The target was putative succinyl-CoA:3-ketoacid coenzyme A transferase subunit B, from bacteria.

Target sequence: MIRAKKVNLTILGAMEVSENGDIANWKIPGKMVKGMGGAMDLVASADNIIVAMQHVNKAGESKLLPACTLPLTGVRCVKKIVTELAVLDVLPEGGFKLLERVPGVSVEEIKAATAGKLIIEGEIPEMVF

Starting antibody Fv, numbered sequentially along each chain: VH: QVQLVQSGAEVKKPGASVKVSCKASGYDFTKRLIHWVRQAPGQGLEWMGYINTKNGYTKYHQNFKDRVTMTRDTSISTAYMELSRLRSDDTAVYYCARAKYEEDYYTDMDYWGQGTTVTVSS VL: DIVMSQSPSSLSASVGDRVTITCKSSQSLYDSDDGKNDLAWYQQKPGKSPKLLIYWADKLESGVPDRFSGSGSGTDFTLTISSLQPEDFATYYCQQSLDDYTFGQGTKLEIK

Predicted complex (target, then binder):
Amino acid sequence: MIRAKKVNLTILGAMEVSENGDIANWKIPGKMVKGMGGAMDLVASADNIIVAMQHVNKAGESKLLPACTLPLTGVRCVKKIVTELAVLDVLPEGGFKLLERVPGVSVEEIKAATAGKLIIEGEIPEMVF
Amino acid sequence: QVQLVQSGAEVKKPGASVKVSCKASGYDFTKRLIHWVRQAPGQGLEWMGYINTKNGYTKYHQNFKDRVTMTRDTSISTAYMELSRLRSDDTAVYYCARAKYEEDYYTDMDYWGQGTTVTVSS
Amino acid sequence: DIVMSQSPSSLSASVGDRVTITCKSSQSLYDSDDGKNDLAWYQQKPGKSPKLLIYWADKLESGVPDRFSGSGSGTDFTLTISSLQPEDFATYYCQQSLDDYTFGQGTKLEIK
């Protein structure tokens, strides 16, 4: 039975997001098994996925990747990402388009923090709090 | 053998800038964070920030964010720390230190440079 | 910022003594990402760079004598030297790495 789409907007956390919009939610085996079922159902039924996540781990390694290294929760489903550094769109053709930067965060910092393809068009405004 | 060798002592006037270098050898420079830590005379250790040498990402302690710049040159395995608008209370020994990597995590600082004395006086 | 408080600020001891230095953090140092307490201990002798002794609260760094040990979890941590040697007279620092990297103020260990 094909599940009908009932949700217009879904906000998820993630461990990794790829430049093609893939998402991986969990790092620790076992916990992934119990949590993955619910997240997979939401991803399958949602029209728009927004991910709120850390841009980098505490070593400054990017969580916005060319390809996920952890088991996928969803494939090509992420539309927008909000991090402690920036707001980005995931383009249909691939790539993270930089929309806004957190006050005090430079475009160069975001470039260093983003391992996937980063698309910068024009001046990038700071977020207003 | 892992080694971090820093540039020599500097004497500066208030308002100037200083750039300290840290040359790494004995390991793959791009696989470890480099921290910068300073110590004023008779005082404890103060973390300033780190640079991820692979991707150039930096994180600075809030006290230094407006005045510090950390960079690296992977072709010569060298990290740099530049502190601008120097004040007399910036007089300290400045250390670079390598992050330990174990069980797929970076943790604390396992190798330290010899330190660079920076004296700021009018 | 996570505040790190060491106790005592200084102590005098004799060779052969058992020495205990404590470190308290303003919040728990347990890190759910790695399952460890993100607390380290360093030794620093005058004019020298710091030397890592203990990481993850209780893991002995390679090449450090086994008379050094670390214990504790959450907010309360202890460095123990089981039988003090002449080369152990130094200043000792704890350091958290859960959120940024902050050091305690140091404990100076002097020969009696």

Every structure and binding outcome described here was predicted by computation rather than measured.

In the first step, with the starting design as the baseline, heavy-chain Y50T lowered predicted affinity. The mutation replaced an aromatic ring in CDR-H2 with a short polar side chain. Neither antibody could be placed reliably on the target, so no contact explained the loss.

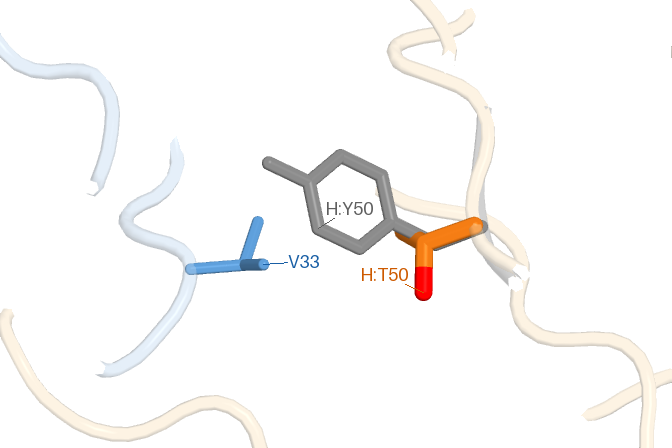
Heavy-chain Y50T is shown with target Val33, the old side chain in gray, the new one in orange and the target in blue. Only one of the repeated predictions is pictured each time, with dashes for its possible hydrogen bonds; the discussion ignores those that don't recur across predictions.

When heavy-chain N55Y was modeled, the complex was destabilized. A small amide in CDR-H2 gave way to a bulky ring, but the binding geometry remained uncertain and the cause could not be traced.

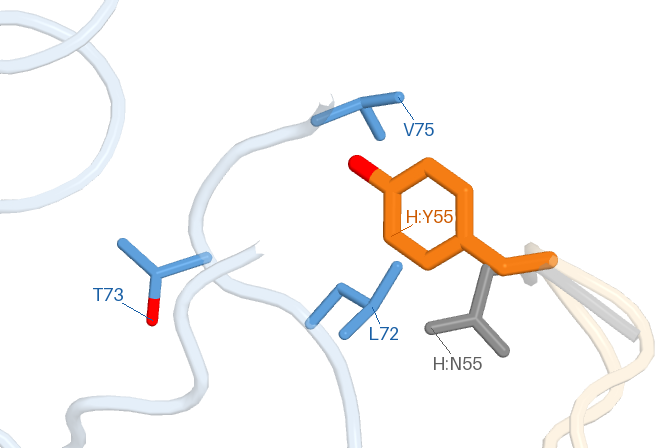
Heavy-chain N55Y is shown with target Leu72, Thr73 and Val75.

Relative to the baseline, heavy-chain Y50I made the predicted interaction weaker. Again there were no dependable contacts to compare. Since both isoleucine and threonine fell short of tyrosine, a shorter, branched side chain seemed unsuited to this position, whatever its polarity.

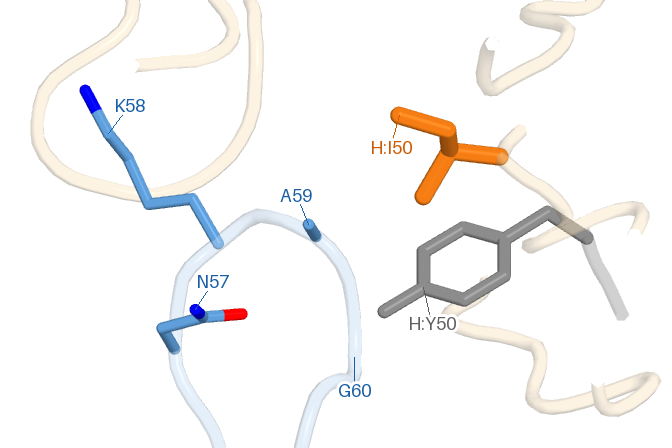
Heavy-chain Y50I is shown with target Asn57 through Gly60.

Heavy-chain N52H lowered predicted affinity. It put a larger imidazole ring in place of a CDR-H2 amide, and with the antibody's placement still unsettled, the reason was unclear. The starting design remained the baseline.

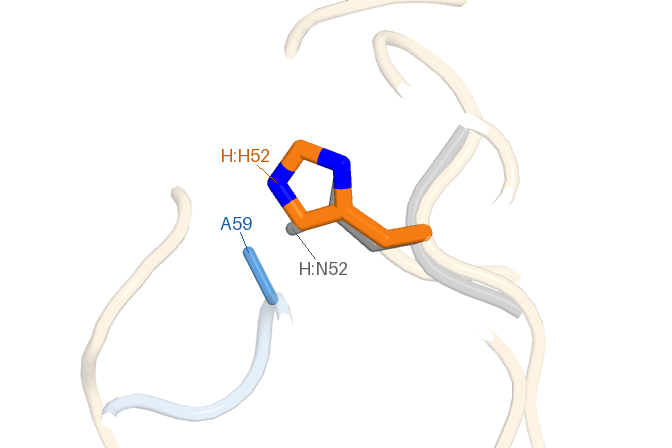
Heavy-chain N52H is shown with target Ala59.

When heavy-chain Y106W was modeled, the complex was stabilized. The antibody now took up a defined position, with Trp106 of CDR-H3 resting against Ala59 in a target loop. The indole, broader than the tyrosine ring, probably gave that alanine a better nonpolar surface to lie against. This variant became the baseline.

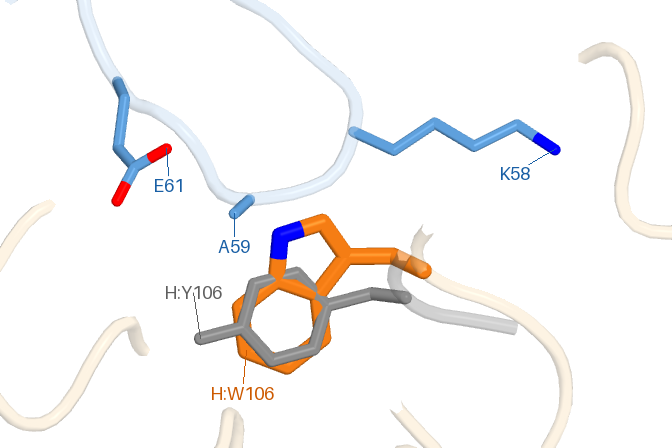
Heavy-chain Y106W is shown with target Lys58, Ala59 and Glu61.

Against this new baseline, light-chain S97W made the predicted interaction much weaker. Ser97 of CDR-L3 had made a backbone hydrogen bond to target Lys58, whereas the variant had no well-defined binding mode. Tryptophan has the same backbone groups, so its bulk may have kept the two loops from approaching closely.

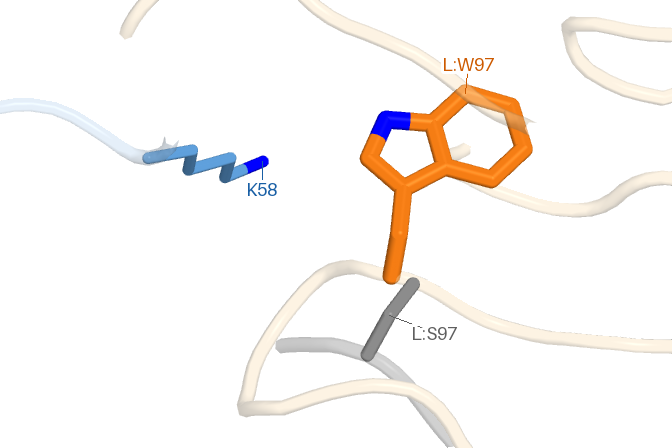
Light-chain S97W is shown with target Lys58.

Light-chain D38L lowered predicted affinity. Asp38 of CDR-L1 had formed a salt bridge with target Lys58, and with leucine there the antibody's placement became uncertain. A hydrocarbon side chain cannot offset a lysine's positive charge, which was the likely source of the penalty.

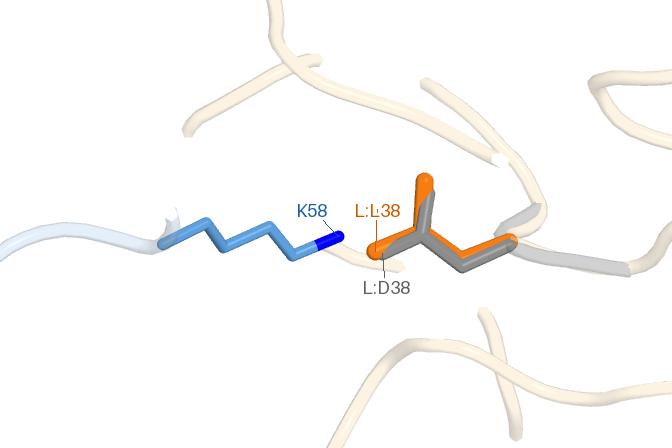
Light-chain D38L is shown with target Lys58.

When heavy-chain N52M was modeled, the complex was greatly destabilized. Asn52 had hydrogen-bonded to the backbone of target Ala59, and the variant settled into no clear arrangement. Methionine lacks the amide that suits asparagine to pairing with a peptide group. Together with the histidine result, this suggested that the position needed both hydrogen bonding and a compact shape.

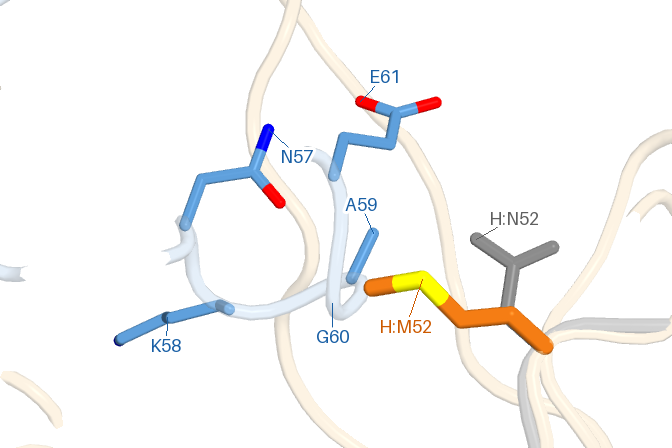
Heavy-chain N52M is shown with target Asn57 through Glu61.

Relative to the baseline, light-chain L98D weakened the predicted interaction. Leu98 of CDR-L3 had only grazed target Lys58, yet the variant could not be positioned with confidence. So light a contact did not explain the loss, but adding a negative charge near the lysine evidently did not guarantee a useful salt bridge.

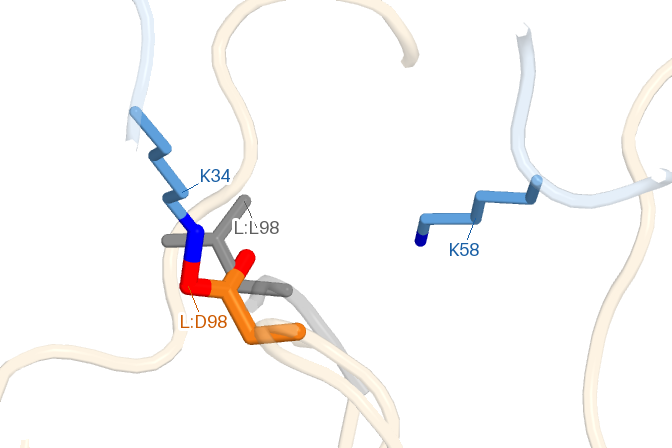
Light-chain L98D is shown with target Lys34 and Lys58.

Together, heavy-chain Y50A and light-chain S97D sharply lowered predicted affinity. Heavy-chain Tyr50 had lain against target Ala59 and hydrogen-bonded to the backbone of the flanking Lys58 and Gly60, while light-chain Ser97 had made its backbone hydrogen bond to that lysine. The double mutant had no reliable binding geometry. Alanine could supply neither the ring nor the hydroxyl of tyrosine, a plausible cost, although the loss could not be assigned to either mutation alone. The baseline still carried only Y106W.

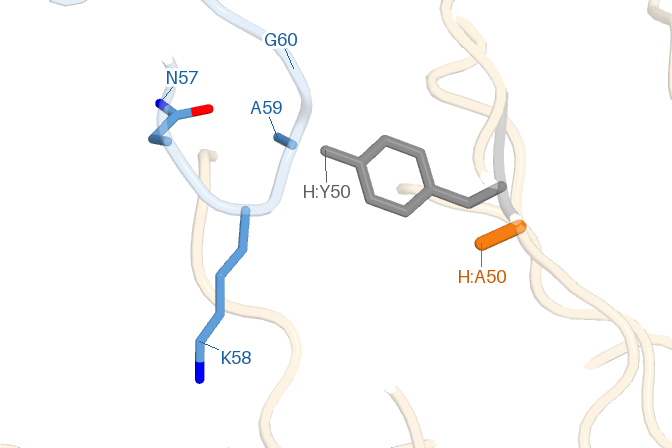
Heavy-chain Y50A is shown with target Asn57 through Gly60.

When heavy-chain L33S was modeled, the complex was greatly stabilized. Leu33 of CDR-H1 had made nonpolar contact with target Ala59, whereas serine hydrogen-bonded to that residue's backbone. Elsewhere in the heavy chain, Tyr50 came to rest against target Lys58, Asn52 met target Gly60, and Asn55 gained a hydrogen bond to the backbone of target Ala112, in a helix. The smaller side chain probably let the target loop seat more closely while satisfying one of its peptide groups. The mutation was carried forward.

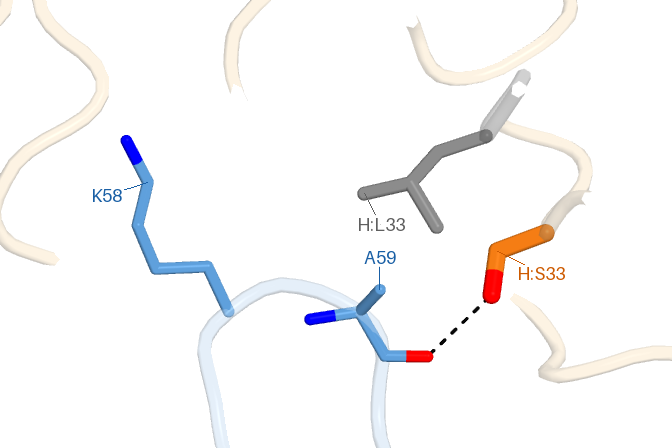
Heavy-chain L33S is shown with target Lys58 and Ala59.

Relative to that baseline, heavy-chain A99L and Y101K together made the predicted interaction stronger. Neither original CDR-H3 residue had touched the target consistently. Leu99 now reached target Ala59, while Lys101 still made no lasting contact. Heavy-chain Thr107 gained a backbone hydrogen bond to target Lys58, and light-chain Asp33 formed a salt bridge with target Lys27, although heavy-chain Tyr50 no longer leaned on Lys58. Leucine may have filled space that alanine left open, but no variant separated its effect from that of Y101K. Both mutations joined the baseline.

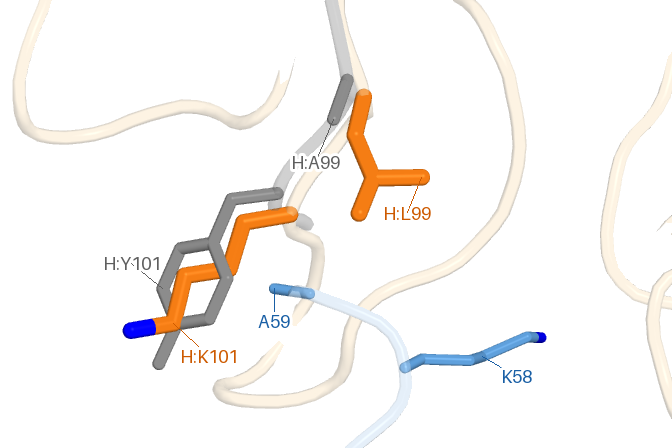
Heavy-chain A99L and Y101K are shown with target Lys58 and Ala59.

Heavy-chain Y50R brought predicted affinity far below the baseline. Tyrosine had covered target Ala59 and Gly60 and hydrogen-bonded to the Gly60 backbone. Arginine kept the Ala59 contact but bonded to the Lys58 backbone instead. Heavy-chain Ser33 and Leu99 gained contacts with target Ala59 and Lys58, respectively, while the heavy-chain Thr107 hydrogen bond and the light-chain Asp33 salt bridge disappeared. A positive charge near the target lysine may have been unfavorable, but the earlier losses with neutral replacements pointed to a broader need for tyrosine's flat ring and hydroxyl.

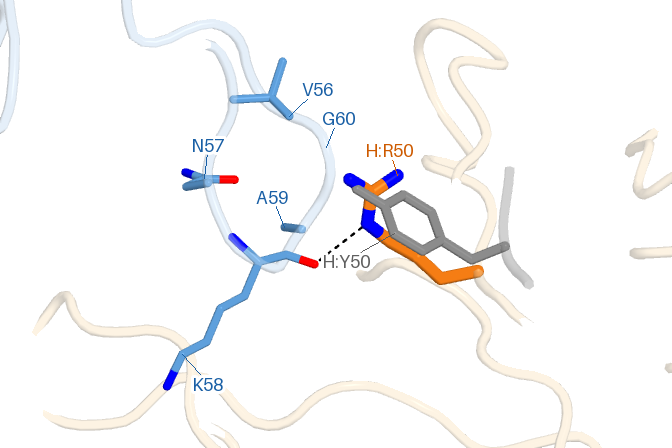
Heavy-chain Y50R is shown with target Val56 through Gly60.

When heavy-chain W106L was modeled, the complex was destabilized. In the baseline, tryptophan lay across target Lys58, Ala59 and Glu61 and hydrogen-bonded to the glutamate. Leucine touched target Asn57, Lys58 and Ala59 but left Glu61 unengaged. Although heavy-chain Ser33 gained packing against Ala59, hydrogen bonds to Lys58 from heavy-chain Thr107 and light-chain Ser97 were lost, as was the light-chain Asp33 salt bridge. Since tyrosine had also fared worse here, the indole's combination of breadth and a well-placed NH donor appeared to matter, and tryptophan stayed.

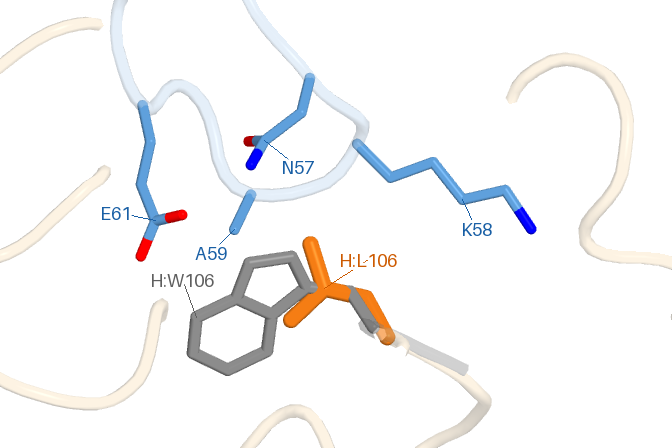
Heavy-chain W106L is shown with target Asn57, Lys58, Ala59 and Glu61.

Relative to the baseline, heavy-chain K31S and S33L together made the predicted interaction weaker. Position 31 had no persistent target contact with either side chain. At position 33, the hydrogen bond to the backbone of target Ala59 reverted to nonpolar contact. Heavy-chain Tyr50 lost its contact with Ala59 and its bond to the Gly60 backbone, and heavy-chain Thr107 lost its bond to target Lys58, though light-chain Asp31 gained a salt bridge with that lysine. The earlier result for L33S alone made the returning leucine the likelier cause, without excluding an effect of K31S. Neither mutation was kept.

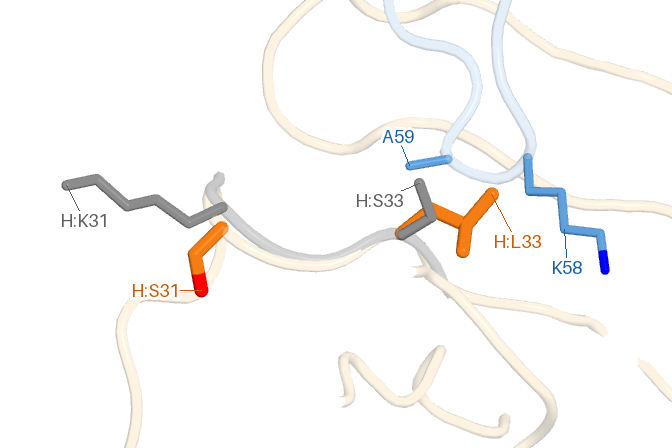
Heavy-chain S33L and K31S are shown with target Lys58 and Ala59.

The best design overall carried heavy-chain L33S, A99L, Y101K and Y106W. It was predicted to bind far better than the starting antibody, with a confidently modeled interface.

Its sequence was: VH: QVQLVQSGAEVKKPGASVKVSCKASGYDFTKRSIHWVRQAPGQGLEWMGYINTKNGYTKYHQNFKDRVTMTRDTSISTAYMELSRLRSDDTAVYYCARLKKEEDYWTDMDYWGQGTTVTVSS VL: DIVMSQSPSSLSASVGDRVTITCKSSQSLYDSDDGKNDLAWYQQKPGKSPKLLIYWADKLESGVPDRFSGSGSGTDFTLTISSLQPEDFATYYCQQSLDDYTFGQGTKLEIK

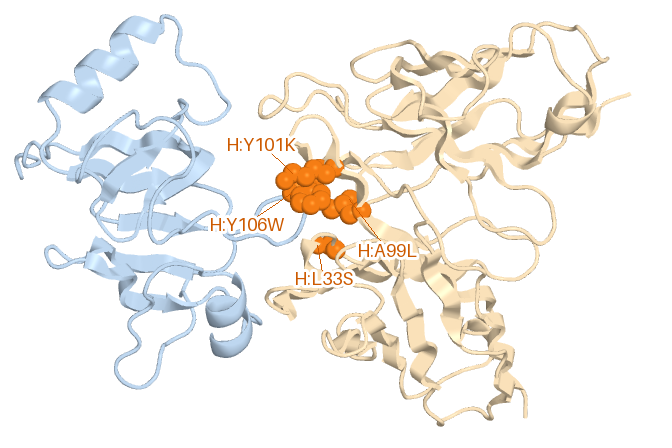
The whole final complex is shown with the target in pale blue, the antibody in pale orange and the side chains that differ from the start as orange spheres.

The predictions favored an antibody that enclosed the target loop from Lys58 to Glu61 and paired with its backbone. In the heavy chain, this meant small polar residues, Ser33 and Asn52, for the Ala59 backbone, and the ring and hydroxyl of Tyr50 for Ala59 and Gly60. Trp106 supplied a broad surface and a hydrogen bond to target Glu61, while Leu99, tested only alongside Lys101, added nonpolar contact with Ala59. Heavy-chain Asn55 linked the backbones of target Gly60 and Ala112, and heavy-chain Tyr57, never varied, lay against target Val56, Gly60, Leu85, Ala112 and Ala113.

The favored design also gave the target's lysines polar partners. Lys58 paired with acidic light-chain Asp38 and hydrogen-bonded to light-chain Ser97 and heavy-chain Thr107, while Lys27 paired with light-chain Asp33, which also touched target Met15. In the light chain, the predictions disfavored a nonpolar residue at 38, bulk at 97 and an acid at 98. In the heavy chain, they disfavored leucine at 33, larger side chains at 52 and 55, and every alternative tried to Tyr50 and Trp106.